Target, methylated-DNA--protein-cysteine methyltransferase from Bacteria: MHHQGIGYYESPVGTLLIESQDDAITTVNFLKDIRRQPIVTPVITQCIEELDEYFYKGRKFFTVEIQLNGTDFQKRVWNELTTIPFGTTTSYEDIALRIGDIKSIRAVGVANGQNPIAIIVPCHRVIGKNGDLVGYGGGMDNKEWLLHHEGSLLKQLSLFD
Starting design, a nanobody numbered sequentially along its chain: QVQLVESGGGLVQAGGSLRLSCAASRRLSDLALVAWFRQAPGKEREFVAKIQIRSGITTYGDSVKGRFTISRDNAEYLVYLQMDSLKPEDTAVYYCAALERYNTYPPTEENYYWGQGTQVTVSS

Structure prediction before any mutation:
């Protein structure tokens, strides 16, 4: 029997739906539908606490266990995303190069947008080569907010002013 | 800034049991995780077990799953590795390692705090 968890976190970027399976987080996403019955497990509680620390207490790296479910290509992209440090950004082109397929830039962008575990897998840190905030599942306002929170958007604005 | 001291190693017959202790210089609530690793002569260091301090979730290496148990005590400074059904292949230096709760560095082994290690020898 698999142990499913369902929790919710009220964040500066909206309500986050958090799901887990077998002691690992499988979903952190912006709530778009009605709330389901919560099933709070220890990993859900840890995830909520680490998110709260990220938003309010200076956490820069997550330690909660995650499980990424998807195609081999999606998982290659998402695993590369986890290497992007707090307060920095990278481009879709750089991710494509890192996974060994520069021709895959468009597919990298699609996979980045399909990220099932927002913030912890930091898809918001991937931007256009010229600094464009291209697409984000939580909306561009939330992507801008997260980058500003991390200090990376402010650095970009300062360079262009 | 976290010091870790292992104890409880020694010589034990195959099939026997041993319990290792890891004493932390700070409260466990200041740590994100505590892990055990081991290194046999001529081999690379191997992950053995990990406990996430806040959630209590444990993870084990395939070679020890079902035989070893990681736990913490209520005194908030000690983590244990209970080793049952020991085999000669378990002979190694066992290291305790930890990561700070509010770590500002990537959570990789090079950023862990490490103990000095304790020898476990399993005779056949």
């Amino acid at each position: 029997m698999h142990h499913q968890g369902i929790g919710y976190y009220e964040s500066p970027v909206g309500t986050l739906l958090i799901e887990s399976q077998d002691d690992a987080i499988t979903t952190v996403n912006f709530l778009k539908d009605i709330r389901r019955q919560p099933i709070v497990t220890p990993v859900i509680t840890q995830c909520i606490e680490e998110l709260d620390e990220y938003f309010y207490k200076g956490r820069k790296f997550f330690t909660v266990e995650i499980q990424l479910n998807g195609t081999d290509f999606q998982k290659r992209v998402w695993n590369e995303l986890t290497t992007i440090p707090f307060g920095t950004t990278t481009s879709y082109e750089d991710i494509a190069l890192r996974i060994g397929d520069i021709k895959s830039i468009r597919a990298v962008g699609v996979a980045n947008g399909q990220n099932p575990i927002a913030i912890i897998v930091p898809c918001h840190r991937v931007i256009g080569k010229n600094g464009d905030l291209v697409g984000y599942g939580g909306g561009m306002d939330n992507k801008e907010w997260l980058l500003h929170h991390e200090g990376s958007l402010l650095k970009q604005l300062s360079l262009f002013d | 800034q976290v010091q870790l001291v292992e104890s409880g190693g020694g010589l034990v017959q195959a099939g026997g049991s041993l319990r290792l202790s890891c004493a932390a210089s700070r409260r466990l609530s200041d740590l994100a995780l505590v892990a055990w690793f081991r290194q046999a002569p001529g081999k690379e260091r191997e992950f053995v077990a990990k406990i996430q301090i806040r959630s209590g979730i444990t993870t084990y290496g395939d070679s020890v799953k079902g035989r070893f148990t990681i736990s913490r005590d209520n005194a908030e400074y000690l983590v244990y590795l209970q080793m049952d059904s020991l085999k000669p292949e378990d002979t190694a230096v066992y290291y305790c390692a930890a990561l700070e709760r509010y770590n500002t560095y990537p959570p990789t082994e090079e950023n862990y705090y490490w103990g000095q290690g304790t020898q476990v020898t399993v005779s056949s």
Every structure and every binding outcome described here comes from computation, not from a laboratory measurement.

## Step 1: P107D

Does P107D confer improved recognition of the target?

Prediction: No, recognition is expected to worsen. P107 sits in CDR3 of the binder. Neither the starting design nor the variant gives a modelled complex that can be trusted, so no contacts are available to explain the drop. The mutation trades a rigid, nonpolar residue for a negatively charged one, but what that does at the interface stays open. The starting design remains the current lead.

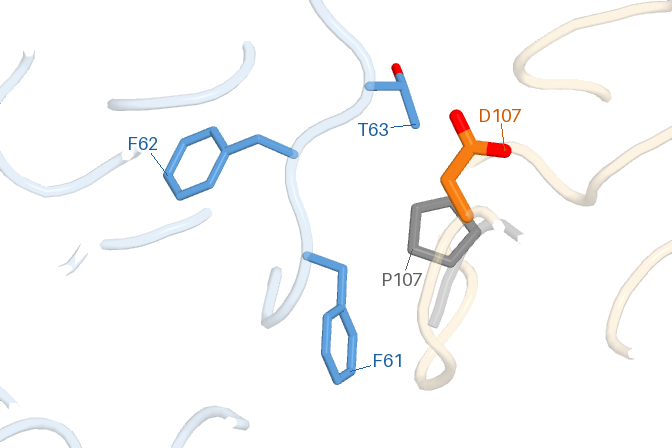
P107D in close-up, with the old side chain in gray, the new one in orange and the target's F61, F62 and T63 in blue. The close-ups each come from a single predicted structure, whose polar contacts are dashed; the description keeps to bonds found in a majority of the models.

## Step 2: N103S

I'm worried N103S might wreck binding. Should I be?

Prediction: No, it should enhance it. Residue 103 is also in the binder's CDR3. The starting design has no reliable modelled position for N103, whereas S103 appears at the edge of the target's F61, making only slight contact. Serine is smaller than asparagine, which may help the loop settle, though so light a touch explains little by itself. N103S is carried forward into the current lead.

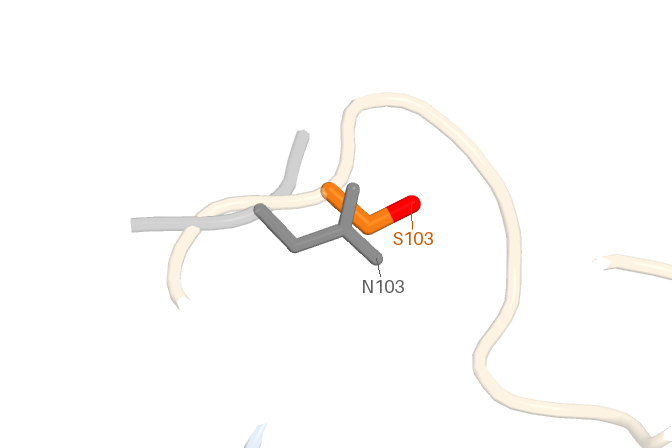
N103S in close-up, with no target residue close enough to be drawn.

## Step 3: P107F

Rate P107F as positive, negative, or null for affinity.

Prediction: Negative, most likely, and by a large margin. In the current lead, the binder's P107 rests against the target's F61. With F107, the model no longer settles on a dependable arrangement, so that contact cannot be counted on. One inference is that the large aromatic ring is too bulky for the place proline occupies. The current lead keeps P107.

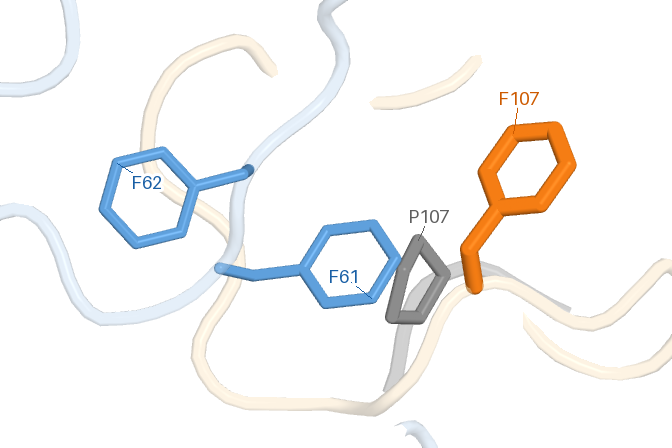
P107F in close-up, with the target's F61 and F62.

## Step 4: Y105F

Does Y105F leave the binding affinity of the binder intact?

Prediction: Yes, affinity is expected to stay about the same. Y105, in CDR3, only grazes the target's F61, and F105 does likewise. The two side chains differ by a single hydroxyl group, so the likely reading is that this hydroxyl matters little here. The mutation is not adopted, and the current lead keeps Y105.

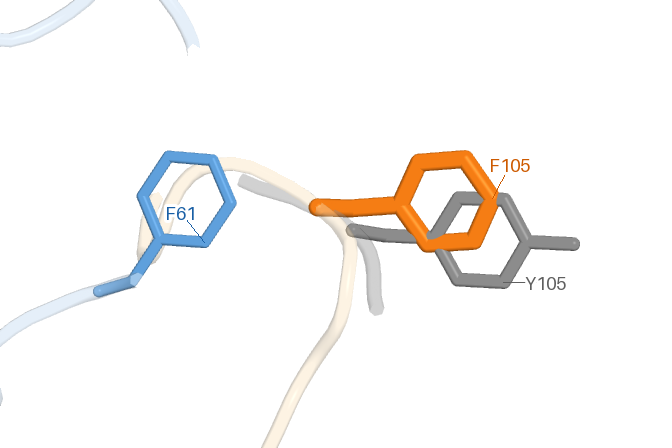
Y105F in close-up, with the target's F61.

## Step 5: Y105R

Before I put Y105R on the order sheet, tell me: does it hurt binding to the target?

Prediction: No, it is actually expected to help. The contacts don't show why: R105 meets the target's F61 as lightly as Y105 did, and no new partner appears for its positive charge. The gain is therefore best left unexplained. Y105R joins N103S in the current lead.

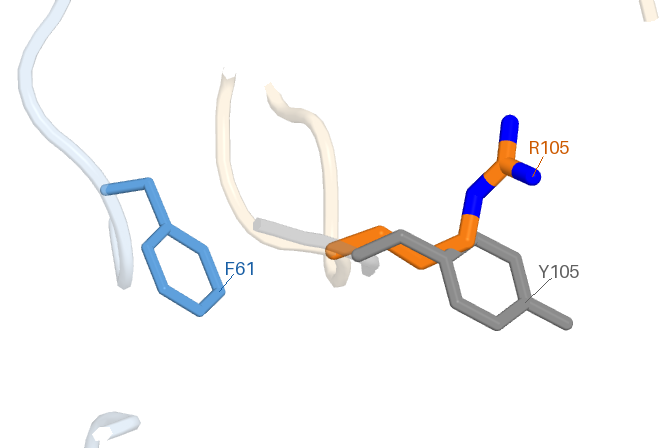
Y105R in close-up, with the target's F61.

## Step 6: T59I

Does T59I confer improved recognition of the target?

Prediction: Yes, recognition is expected to improve. T59, in the binder's CDR2, has no lasting contact with the target. I59 lies against the target's E65, and the binder's Q52 now also touches E65 and hydrogen-bonds to it. Isoleucine's larger side chain probably fills space that threonine leaves open. T59I is carried forward.

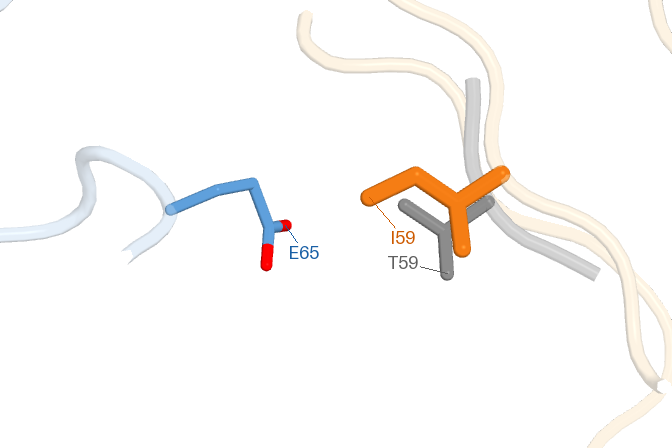
T59I in close-up, with the target's E65.

## Step 7: S103P + R105T

I'm worried S103P + R105T might wreck binding. Should I be?

Prediction: No, the pair should enhance it greatly. P103 sits against the target's F61 and T63, where S103 only skimmed F61. T105 still makes slight contact with F61, as R105 did. Elsewhere, the binder's L99 gains contact with T63, while R101 loses its salt bridge to E53. R101 also moves away from the like-charged R59 of the target, but the binder's R54 now comes near it. Proline's nonpolar surface plausibly suits F61, yet the two mutations are not tested apart, so neither earns the credit alone. Both enter the current lead.

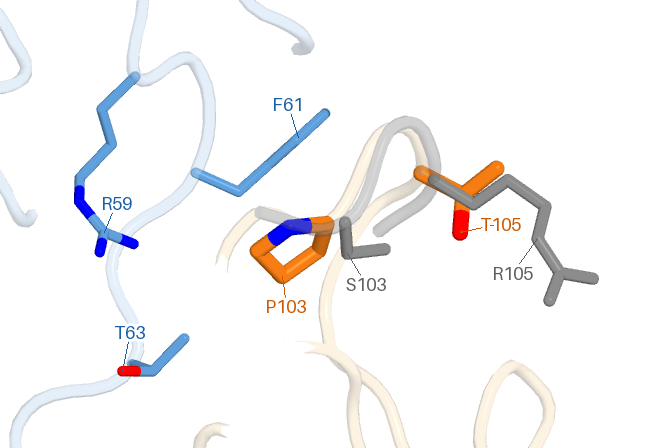
S103P and R105T in close-up, with the target's R59, F61 and T63.

## Step 8: E100F

Rate E100F as positive, negative, or null for affinity.

Prediction: Negative, most likely, and strongly so. E100, in CDR3, makes only a passing contact with the target's T63, so losing that touch hardly accounts for the size of the drop. With F100, the model gives no trustworthy arrangement at all. The bulk of the aromatic ring may disturb the loop, but the contacts cannot confirm it. The current lead keeps E100.

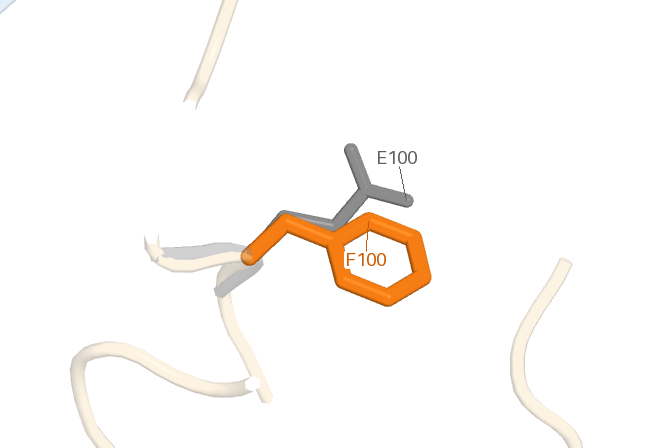
E100F in close-up, the variant laid onto the earlier design's pose, with no target residue close enough to be drawn.

## Step 9: T104Y

Does T104Y leave the binding affinity of the binder intact?

Prediction: No, affinity is expected to drop sharply. T104, in CDR3, skims the target's F61, while Y104 lies against K60 instead. Away from the mutation, the binder's R54 loses its salt bridge to E53, and R101 moves close to the target's R59, which is also positive. R54 no longer crowds R59, but the lost charge pairing probably costs more than that relief returns. The current lead keeps T104.

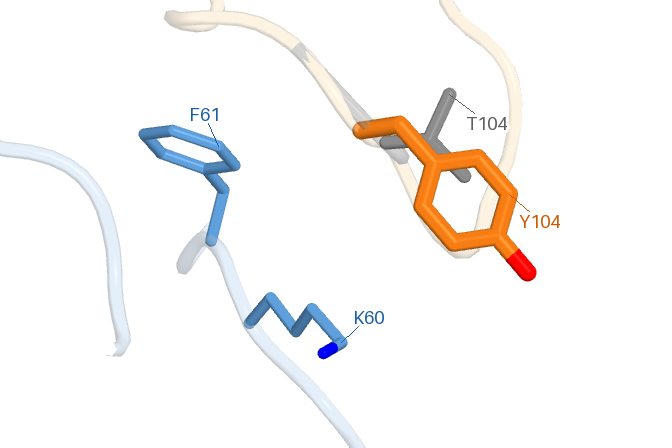
T104Y in close-up, with the target's K60 and F61.

## Step 10: K50S + P107L

Before I put K50S + P107L on the order sheet, tell me: do they hurt binding to the target?

Prediction: Yes, binding is expected to suffer badly. In the current lead, K50 of CDR2 touches the target's E65 and forms a salt bridge with it, and P107 rests against F61. In the variant the binder docks differently: S50 just reaches T15, and L107 lies against Y56. Serine cannot replace lysine's charge, a likely part of the loss, but the pair doesn't show how much each mutation contributes. Neither is adopted.

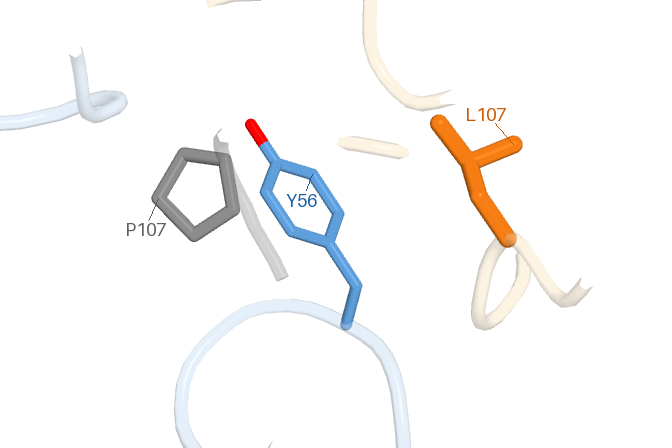
P107L in close-up, the old binder laid onto the new pose, with the target's Y56.

## Step 11: I57K + R101Y

Does I57K + R101Y confer improved recognition of the target?

Prediction: No, recognition is expected to worsen greatly. I57, in CDR2, sits against the target's D23, P42 and V43. R101, in CDR3, hydrogen-bonds to R59 through its own backbone. The variant has no dependable modelled arrangement. Putting a charged lysine beside the nonpolar P42 and V43 is a plausible problem, but the two mutations come together and the blame cannot be divided. The current lead keeps both original residues.

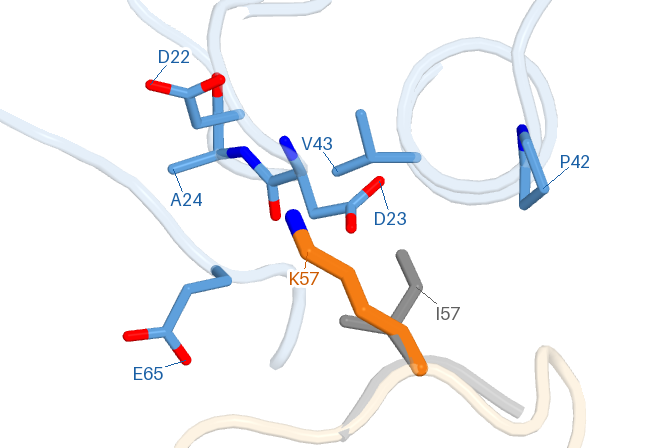
I57K in close-up, the variant laid onto the earlier design's pose, with the target's D22, D23, A24, P42, V43 and E65.

## Step 12: P103K

I'm worried P103K might wreck binding. Should I be?

Prediction: Yes, binding is predicted to worsen, and by a lot. P103 rests on the target's F61 and T63. With K103, the model finds no reliable arrangement. A long, charged side chain is probably a poor substitute for a compact, nonpolar one against F61. The current lead keeps P103.

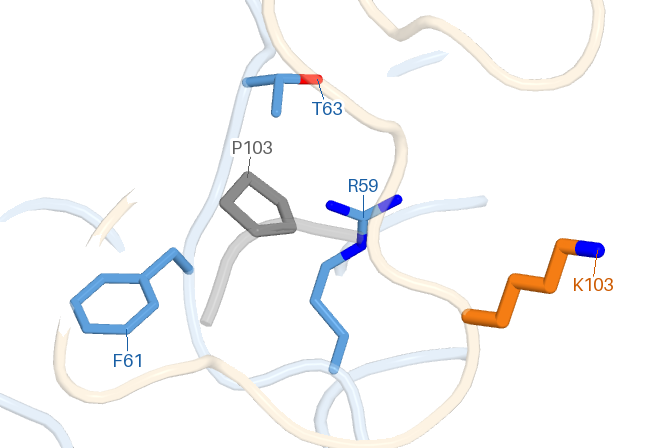
P103K in close-up, the variant laid onto the earlier design's pose, with the target's R59, F61 and T63.

## Step 13: A32V + P107F

Rate A32V + P107F as positive, negative, or null for affinity.

Prediction: Negative, most likely, and heavily so. A32, in CDR1, touches the target's T63, and P107 touches F61. Neither contact can be relied on in the variant, which lacks a convincing modelled complex. P107F alone was also predicted to be far worse in step 3, on an earlier lead, so it may well be responsible here. The effect of A32V remains unknown. Neither mutation is adopted.

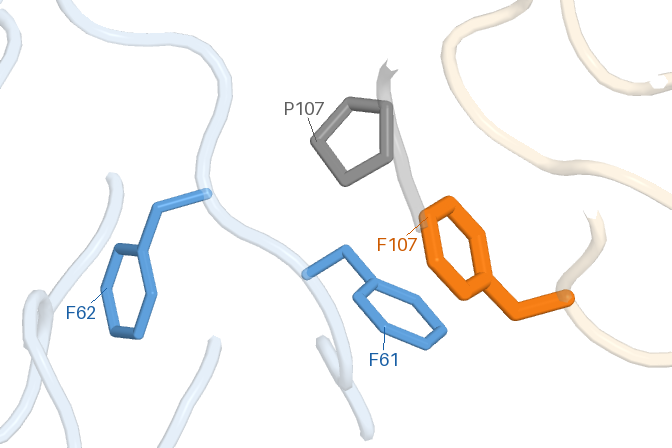
P107F in close-up, the variant laid onto the earlier design's pose, with the target's F61 and F62.

## Step 14: P106F

Does P106F leave the binding affinity of the binder intact?

Prediction: No, affinity is expected to drop. P106, in CDR3, lies against the target's F61. F106 keeps that contact and adds T83, I84 and P85, so the contacts alone would suggest a gain. They don't explain the result; a larger contact area is evidently no guarantee of a better prediction. The current lead keeps P106.

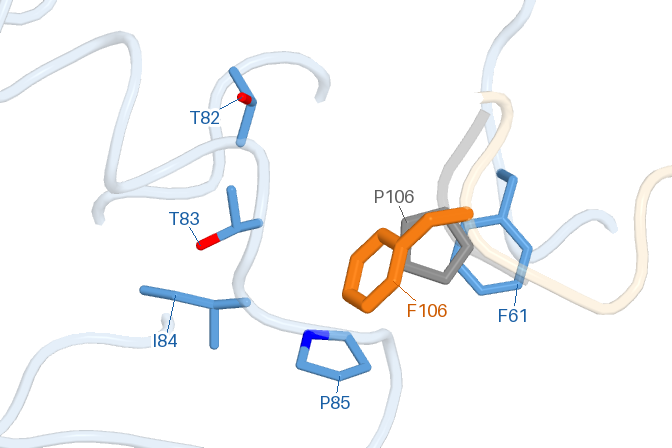
P106F in close-up, with the target's F61, T82, T83, I84 and P85.

## Step 15: K50R

Before I put K50R on the order sheet, tell me: does it hurt binding to the target?

Prediction: Yes, binding is expected to suffer. R50 keeps the salt bridge to the target's E65 but loses the close side-chain contact that K50 also made. Elsewhere, the binder's R101 gains a salt bridge with E49 while coming near the like-charged R59. Keeping the positive charge at position 50 thus seems insufficient without lysine's fit. The current lead keeps K50.

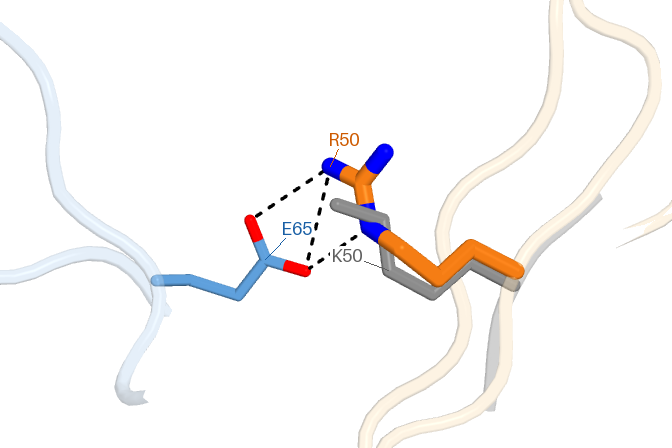
K50R in close-up, with the target's E65.

## Step 16: R54Y + S55F

Does R54Y + S55F confer improved recognition of the target?

Prediction: No, recognition is expected to worsen. Both residues are in CDR2. R54 forms salt bridges with the target's E49 and E53, whereas Y54 only brushes E49. S55 touches P42 and Q46 and hydrogen-bonds to Q46; F55 keeps both neighbors and adds T45 but loses the hydrogen bond. Losing the positive charge opposite two acids is a likely cost, though the pair cannot show which mutation matters more. The current lead keeps R54 and S55.

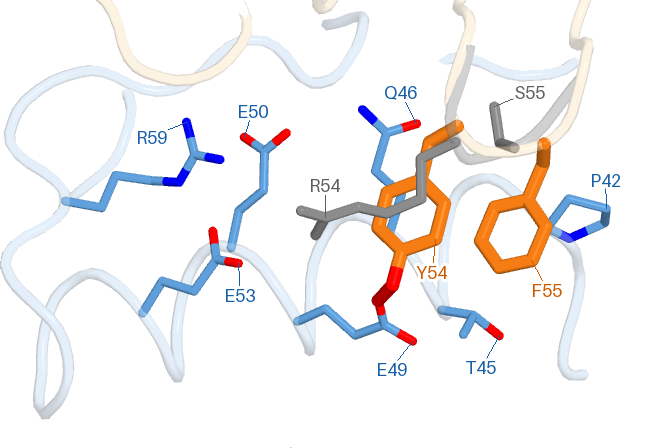
R54Y and S55F in close-up, with the target's P42, T45, Q46, E49, E50, E53 and R59.

## Step 17: L99E

I'm worried L99E might wreck binding. Should I be?

Prediction: Yes, binding is predicted to worsen. L99, in CDR3, sits against the target's T63, and E99 has no lasting contact with the target. A charged side chain probably gives up the nonpolar contact that leucine provides. The current lead keeps L99.

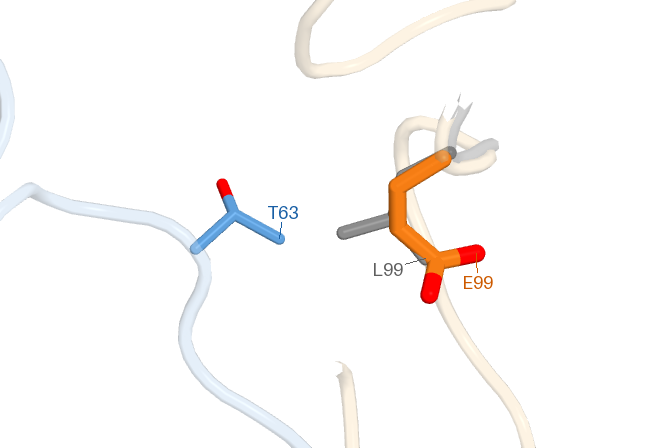
L99E in close-up, with the target's T63.

## The best design

The best design overall is the one reached in step 7. It differs from the start by T59I, N103P and Y105T, and is predicted to bind far better than the start.

Final design: QVQLVESGGGLVQAGGSLRLSCAASRRLSDLALVAWFRQAPGKEREFVAKIQIRSGITIYGDSVKGRFTISRDNAEYLVYLQMDSLKPEDTAVYYCAALERYPTTPPTEENYYWGQGTQVTVSS

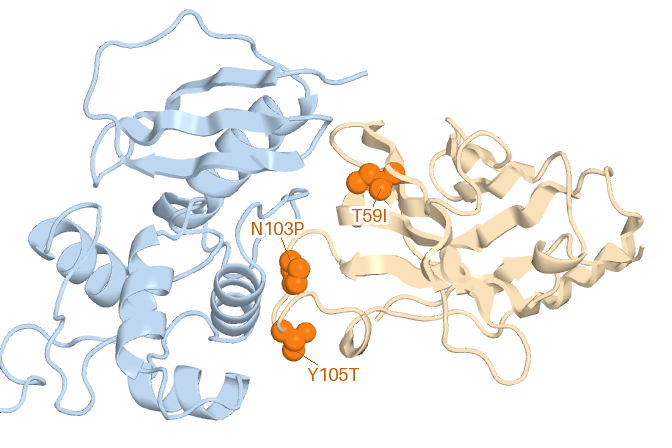
The whole final complex, with the target in pale blue, the binder in pale orange and the side chains that differ from the start as orange spheres.

## What this target wants from a binder

The predictions favor a CDR2 that answers the target's acidic residues. K50 pairs with E65, and even arginine is predicted to be worse there. R54 faces E49 and E53, and losing its charge is a likely cost, though it was tested only alongside S55F. Nonpolar side chains suit two other CDR2 positions: I59 beside E65, and I57 beside P42 and V43, the latter tested only in a pair.

In CDR3, they favor compact, nonpolar residues around F61 and T63: L99, P103, P106 and P107. Charge is predicted to hurt at 99, 103 and 107, and phenylalanine at 106 and 107. P103 proved itself only together with T105. Position 105 touches the target lightly and is more forgiving.

Large aromatic residues at 100 and 104 are best avoided, even though the residues already there make little contact. Finally, step 14 warns against judging a mutation by the number of neighbors it gains.